Client: How does a binder cover greasy helical side chains while also satisfying the glutamates and glutamine beside them? That is the problem at this site on the acyl carrier protein of Candidatus Binatus sp.

The target sequence is: MPTTSIENIIREFLLQLPSARKVRNLKPGDSLFHRGLLDSQAVIHTVAFCEETFGIEIRDEEVVPENFESVRALSRLIKRAQAR

The starting nanobody is: EVQLVESGGGVVQPGGSLRLSCVASRITFSLAFMAWYRQTPGNQRDWLATISSGSSTDYADSVKGRFTVSRDNAKNTVYLQMNSLRPEDTALYYCRDLWSGYWGQGTLVTVSS

Predicted starting complex, target first:
């Protein structure tokens, strides 16, 4: 299934995290929390990276599990932030 | 420390084209995420485009279709091809290594008749 460019960028970032050393395939819908790719520190780092990478502001109230649970969820958050 | 050197800026007429280059050193460039920004006096730096380590790209709406970011890992270089230039594109252009947060020194682009 083809992925969007934003999803590819997010996937590549996540696969460079130390927690991703043994991750081979990361599909857009895969749980990032179940796979151990994201914990509270990694979410904070991910927010900062996305803001710089896509030129957006992620609001504090948007930093919730639903928005970070998968590559697809985070991509949708980024697209919403870009549309403002 | 990371070093980024932009080049290729200059004076060009509206509708013209220009290619900027950014040579990076002291980084693992094949793993780098690189971005281009621009800045006008009195304003914050505006994000324009990002290219991931795998060459996936994203662009600000203001430049989509006119600007293209690309990379050459053999030369540790990221490029910004700017077409259909407009006077509002006049700015100091910066590249940035997104992992380190380091900026280049900038290259000036002036679009005027």
């Amino acid at each position: 299934m083809p992925t969007t460019s934003i999803e590819n960028i997010i996937r590549e970032f996540l696969l460079q995290l130390p927690s991703a050393r043994k991750v081979r395939n990361l599909k857009p819908g895969d749980s990032l929390f179940h796979r151990g790719l994201l914990d509270s520190q990694a979410v904070i780092h991910t927010v900062a990276f996305c803001e710089e990478t896509f030129g957006i502001e992620i609001r504090d109230e948007e930093v919730v599990p639903e928005n970070f649970e998968s590559v697809r969820a985070l991509s949708r958050l980024i697209k919403r932030a870009q549309a403002r | 420390e990371v070093q980024l050197v932009e080049s290729g800026g200059g004076v060009v007429q509206p509708g013209g084209s220009l290619r900027l280059s950014c040579v990076a050193s002291r980084i693992t460039f094949s793993l780098a995420f690189m971005a281009w920004y621009r800045q006008t006096p009195g304003n914050q730096r505006d994000w324009l485009a990002t290219i991931s380590s795998g060459s996936s790209t994203d662009y600000a709406d203001s430049v989509k279709g006119r600007f293209t970011v690309s990379r050459d890992n053999a030369k540790n270089t990221v490029y910004l091809q700017m077409n259909s230039l407009r006077p509002e594109d006049t700015a100091l252009y910066y590249c940035r290594d997104l992992w380190s947060g380091y900026w280049g020194q900038g290259t000036l682009v002036t679009v005027s008749s």

Consultant: The nanobody sets its three CDR loops and part of its framework against the target's nonpolar Ile9, Phe13, Phe49 and Phe54 and polar Glu12, Gln16 and Glu52. Numbering runs sequentially along each chain, without an antibody scheme. None of these binders has been made or assayed, so structures and outcomes alike are predictions.

Client: What does S53P do in CDR2? The binder's serine hydrogen-bonds to target Glu12 and Gln16, and its backbone also bonds to Glu12.

Consultant: It outperforms the start in silico and becomes the working design. Proline only grazes those residues. Elsewhere, binder Ser56 gains a hydrogen bond to target Asn8, while binder Leu98 and Trp99 stop packing against target Phe49. Proline may stiffen the loop in a shape worth more than the lost bonds.

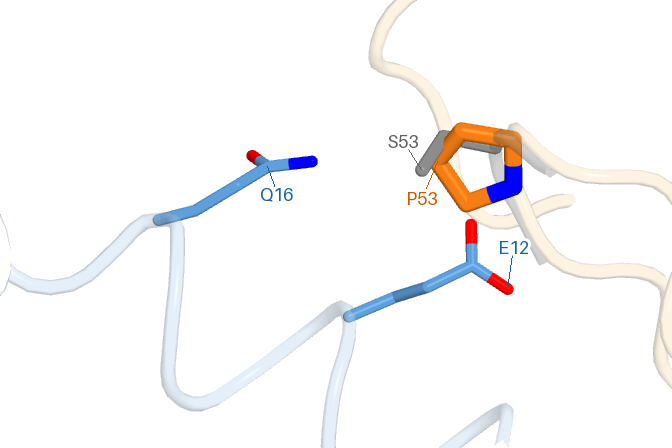
S53P beside target Glu12 and Gln16, with the old side chain gray, the new one orange and target residues blue. These views use one predicted model apiece and draw its polar contacts as dashes; some don't hold up in repeat predictions, and the text doesn't count them.

Client: Binder Asp58 lies against target Ile6 and Phe54 and hydrogen-bonds to Gln82. What about D58Y?

Consultant: That design underperforms heavily in silico, so aspartate stays. No reliable bound arrangement emerges; the ring may be too large for the space.

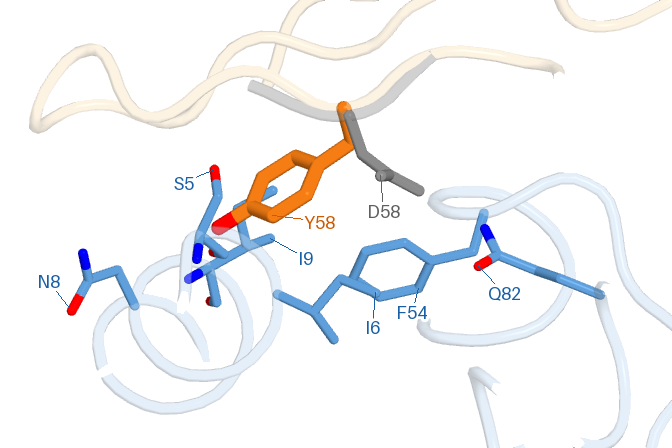
D58Y laid onto the earlier pose, near target Ile6, Ile9, Phe54 and Gln82.

Client: And L31F in CDR1, where the binder's backbone hydrogen-bonds to target Gln16?

Consultant: It underperforms the working design by a wide margin in silico and is dropped. The backbone bond survives, so the contacts don't explain the loss.

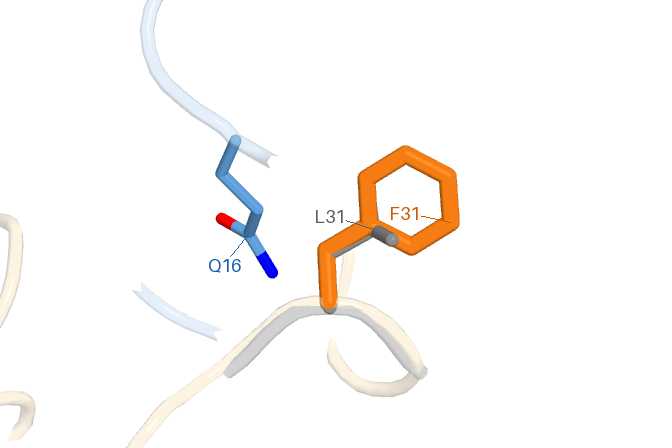
L31F next to target Gln16.

Client: Binder Ser52 touches target Ile9 and hydrogen-bonds to Glu12. How does S52T fare?

Consultant: In silico it underperforms badly, and serine remains. The model cannot place this binder with confidence. Threonine keeps the hydroxyl, so its extra methyl group may be crowding a tight spot.

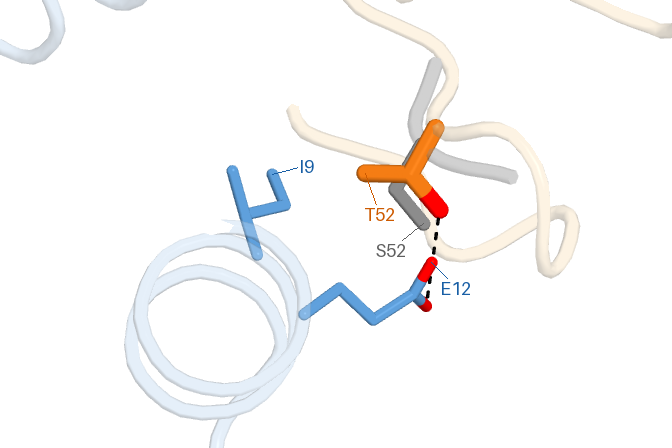
S52T with target Ile9 and Glu12.

Client: T50S removes a methyl group. Binder Thr50 rests on target Thr53 and hydrogen-bonds to its backbone. What happens?

Consultant: The swap greatly underperforms in silico and is discarded. Its pose is uncertain, but the methyl plausibly supplies packing and holds the hydroxyl toward the target backbone.

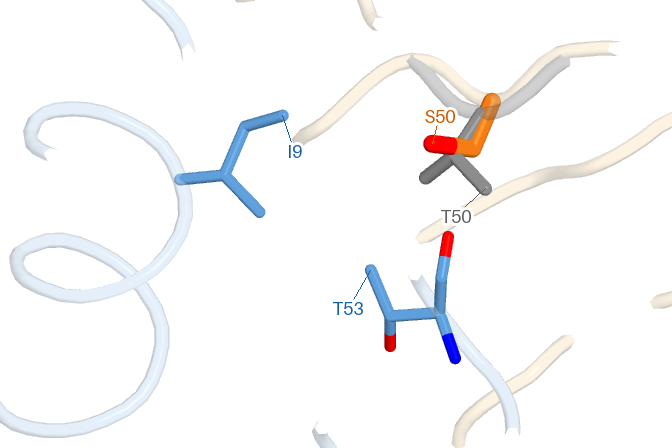
T50S superimposed on the earlier pose, with target Ile9 and Thr53.

Client: What of D58V, replacing the binder aspartate that contacts target Ile6, Phe54 and Gln82?

Consultant: This outperforms in silico, so the working design now carries S53P and D58V. Valine packs against target Ile9 and Phe54, giving up Ile6 and the Gln82 bond, and binder Ser52 loses its contact with target Ile9. A compact nonpolar group probably suits this greasy patch better than a charge, which is costly to pull out of water.

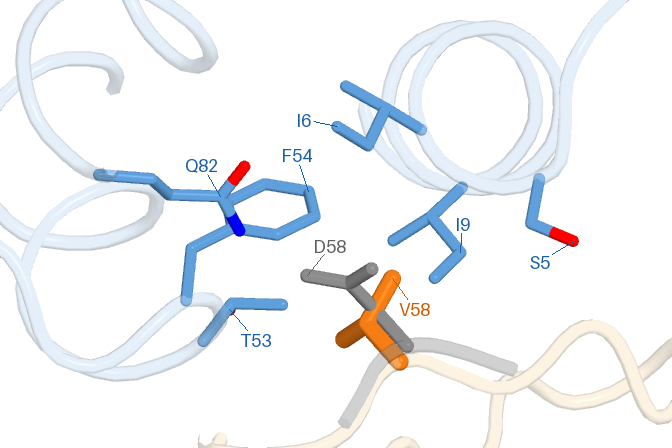
D58V among target Ile6, Ile9, Phe54 and Gln82.

Client: Binder Pro53 only brushes target Glu12 and Gln16. What does P53Q give?

Consultant: A design that underperforms sharply in silico, so proline stays. Glutamine lies against target Glu12, bonds to it through the backbone and hydrogen-bonds to Gln16. Both serine and glutamine make more polar contacts than proline yet fare worse, which suggests that loop shape matters more here.

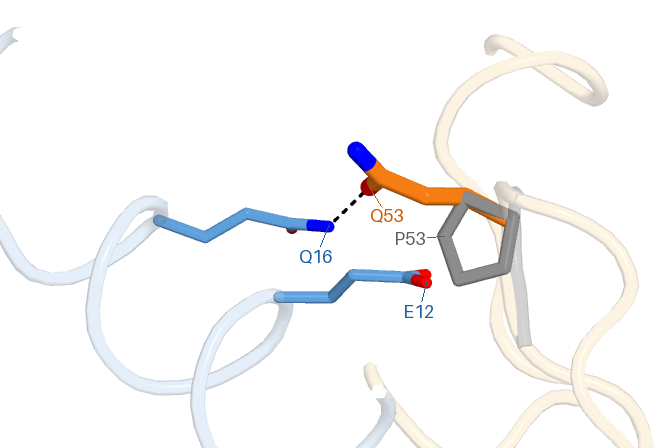
P53Q facing target Glu12 and Gln16.

Client: In CDR3, binder Trp99 lies against target Phe13, Gln16 and His45, with a hydrogen bond to Gln16. How about W99R?

Consultant: It outperforms in silico and joins the working design. Arginine keeps a hydrogen bond to target Gln16 but none of the packing. The contacts don't account for the gain, though the bulky indole may have been an awkward fit.

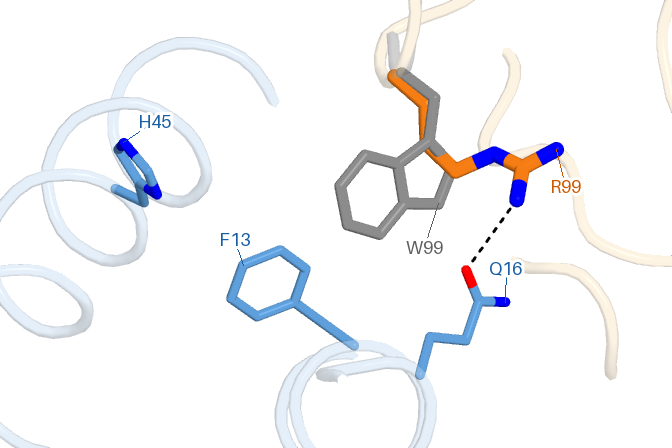
W99R with target Phe13, Gln16 and His45.

Client: Binder Val58 sits on target Ile9 and Phe54. What if V58I adds a carbon?

Consultant: The design underperforms severely in silico, and valine is retained. Isoleucine keeps both contacts and also reaches target Ile6. Taken with tyrosine, this hints at a size limit, beyond which extra bulk may disturb the fit nearby.

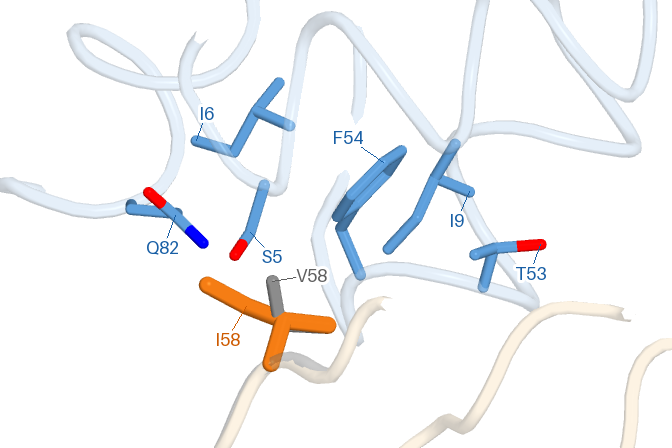
V58I near target Ile6, Ile9 and Phe54.

Client: And S56P? That binder serine touches target Ser5 and Ile9 and hydrogen-bonds to Asn8.

Consultant: It underperforms by a long way in silico and is set aside. There is no trustworthy pose to inspect. Proline removes the hydroxyl and restricts the backbone, and either change could unsettle this part of CDR2.

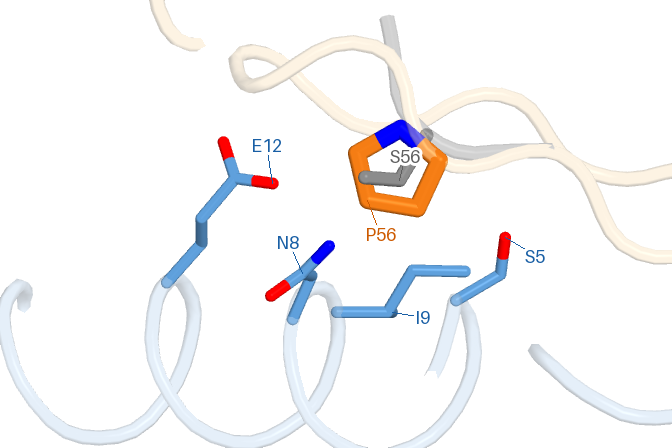
S56P laid onto the earlier pose, with target Ser5, Asn8, Ile9 and Glu12.

Client: Binder Gly54 hydrogen-bonds through its backbone to target Glu12. What comes of G54K?

Consultant: In silico it underperforms, so glycine stays. Lysine preserves the bond and leans on target Glu12, but also comes close to target Arg11. Repulsion between the positive charges may outweigh the added contact.

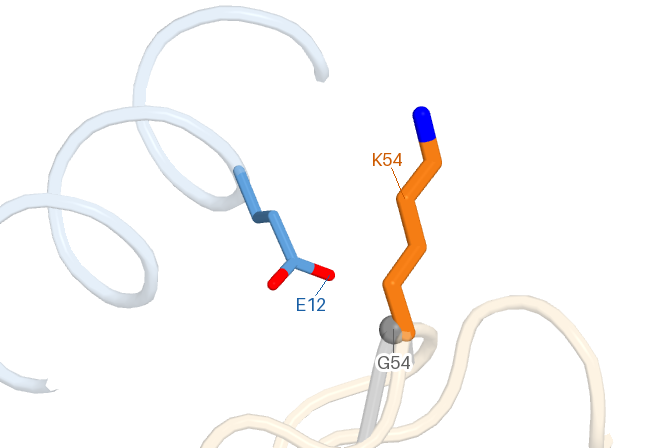
G54K beside target Glu12.

Client: In CDR1, binder Phe33 packs against target Ile9, Glu12, Phe13 and Phe49. How does F33L compare?

Consultant: It markedly underperforms the working design in silico and is not kept. The model settles on no dependable pose. Leucine is hydrophobic too, but probably cannot span this patch as a broad, flat ring does.

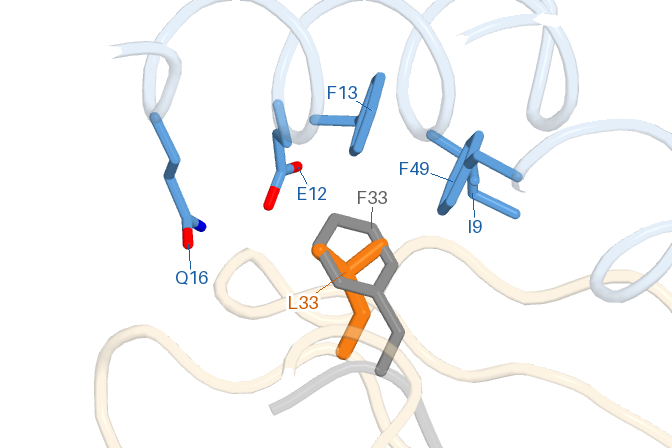
F33L amid target Ile9, Glu12, Phe13 and Phe49.

Client: Binder Arg99 has its hydrogen bond to target Gln16. What about R99L?

Consultant: The two designs are about level in silico, and the working design keeps arginine. Leucine trades the bond for packing against target Phe13 and Phe49. Polar and nonpolar contacts seem similarly useful here.

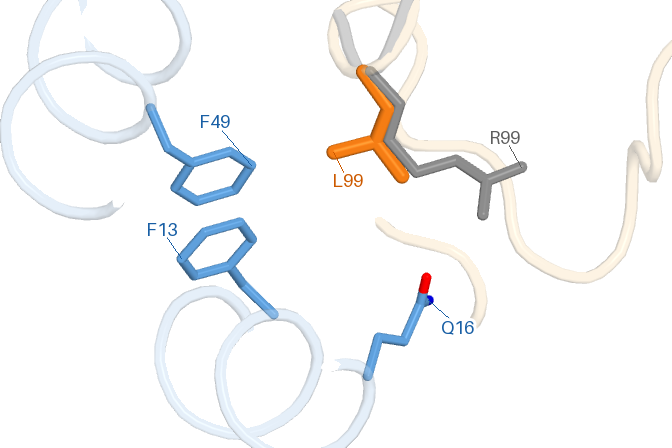
R99L with target Phe13, Gln16 and Phe49.

Client: Next door, binder Leu98 rests against target Glu52 and Thr53. What does L98G do?

Consultant: That swap underperforms in silico, leaving leucine in place. Glycine hardly reaches target Phe49, Glu52 or Thr53, and binder Trp47 stops packing against target Thr53. Binder Tyr37, Ser52 and Val58 gain contacts with target Gly55, Ile9 and Ile6, respectively, but these apparently cannot replace the missing side chain.

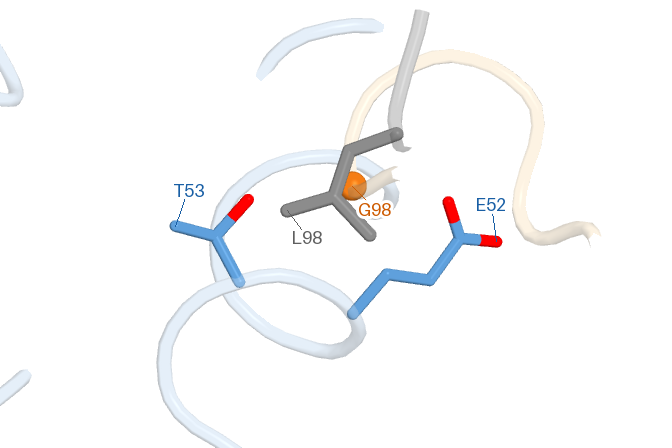
L98G near target Glu52 and Thr53.

Client: Binder Ser52 now just hydrogen-bonds to target Glu12. How does S52V turn out?

Consultant: It underperforms steeply in silico, so serine is kept. The binding geometry is unresolved. Valine lacks the hydroxyl and branches close to the backbone as threonine does, so both swaps point to a need for a small, unbranched residue.

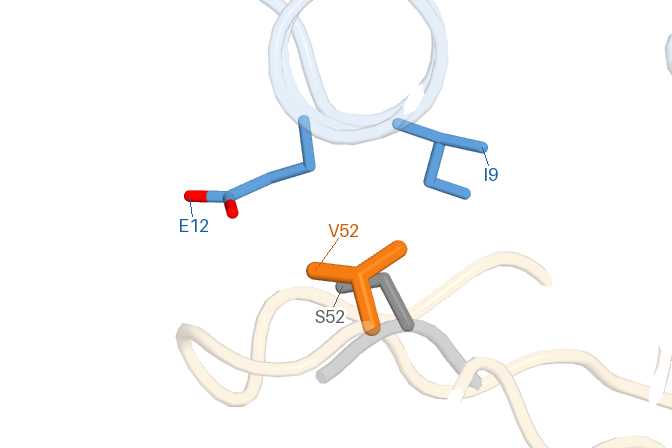
S52V beside target Ile9 and Glu12.

Client: And F33H, changing the binder ring that covers target Ile9, Glu12, Phe13 and Phe49?

Consultant: In silico this underperforms by a large margin, and phenylalanine stays. Histidine still packs against target Glu12, Phe13 and Phe49, but exchanges packing on Ile9 for a hydrogen bond to its backbone. Binder Ser52 gains contact with target Ile9, and binder Pro53 with target Glu12. Together with leucine, this suggests that the position needs both a ring and a nonpolar surface.

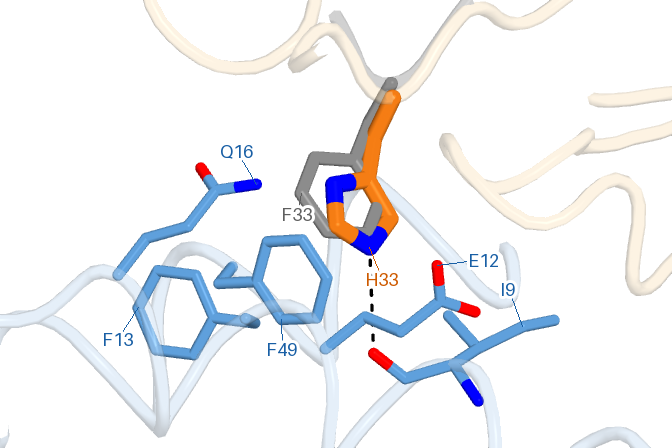
F33H among target Ile9, Glu12, Phe13 and Phe49.

Client: Which design comes out best overall?

Consultant: The one carrying S53P, D58V and W99R. It far outperforms the start in silico, and its interface is confidently predicted.

Its sequence is: EVQLVESGGGVVQPGGSLRLSCVASRITFSLAFMAWYRQTPGNQRDWLATISPGSSTVYADSVKGRFTVSRDNAKNTVYLQMNSLRPEDTALYYCRDLRSGYWGQGTLVTVSS

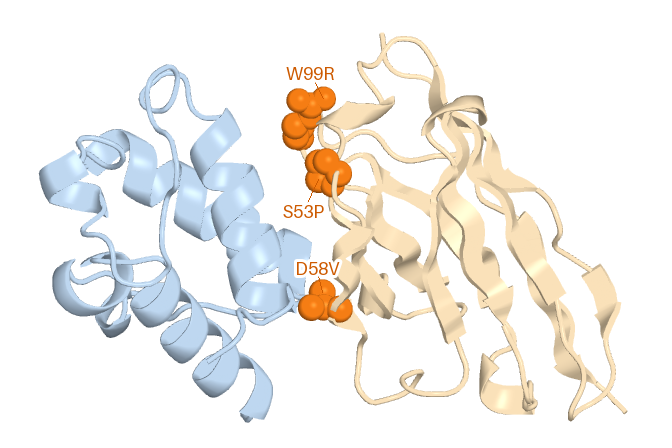
The whole final complex, with the target pale blue, the binder pale orange and side chains that differ from the start as orange spheres.

Client: So what does this target want from a binder?

Consultant: The predictions favor closely fitted nonpolar groups: binder Phe33 over target Ile9, Phe13 and Phe49, a compact Val58 against target Ile9 and Phe54, and Leu98 against target Glu52 and Thr53. In CDR2 they favor proline at 53 and glycine at 54, with binder Thr50, Ser52 and Ser56 hydrogen-bonding to the target's Thr53 backbone, Glu12 and Asn8, respectively. Binder position 99 accepts arginine or leucine.

Binder Tyr37 and Trp47 bond to the target backbone, and binder Arg96 forms a salt bridge with target Glu52, although no swap tests their importance.

On the binder, the predictions argue against phenylalanine at 31, leucine or a polar ring at 33, trimming 50 or 98, branching at 52, glutamine at 53, lysine at 54, proline at 56 and bulk beyond valine at 58. At this site, predicted binding seems to depend more on side-chain fit and loop shape than on adding contacts.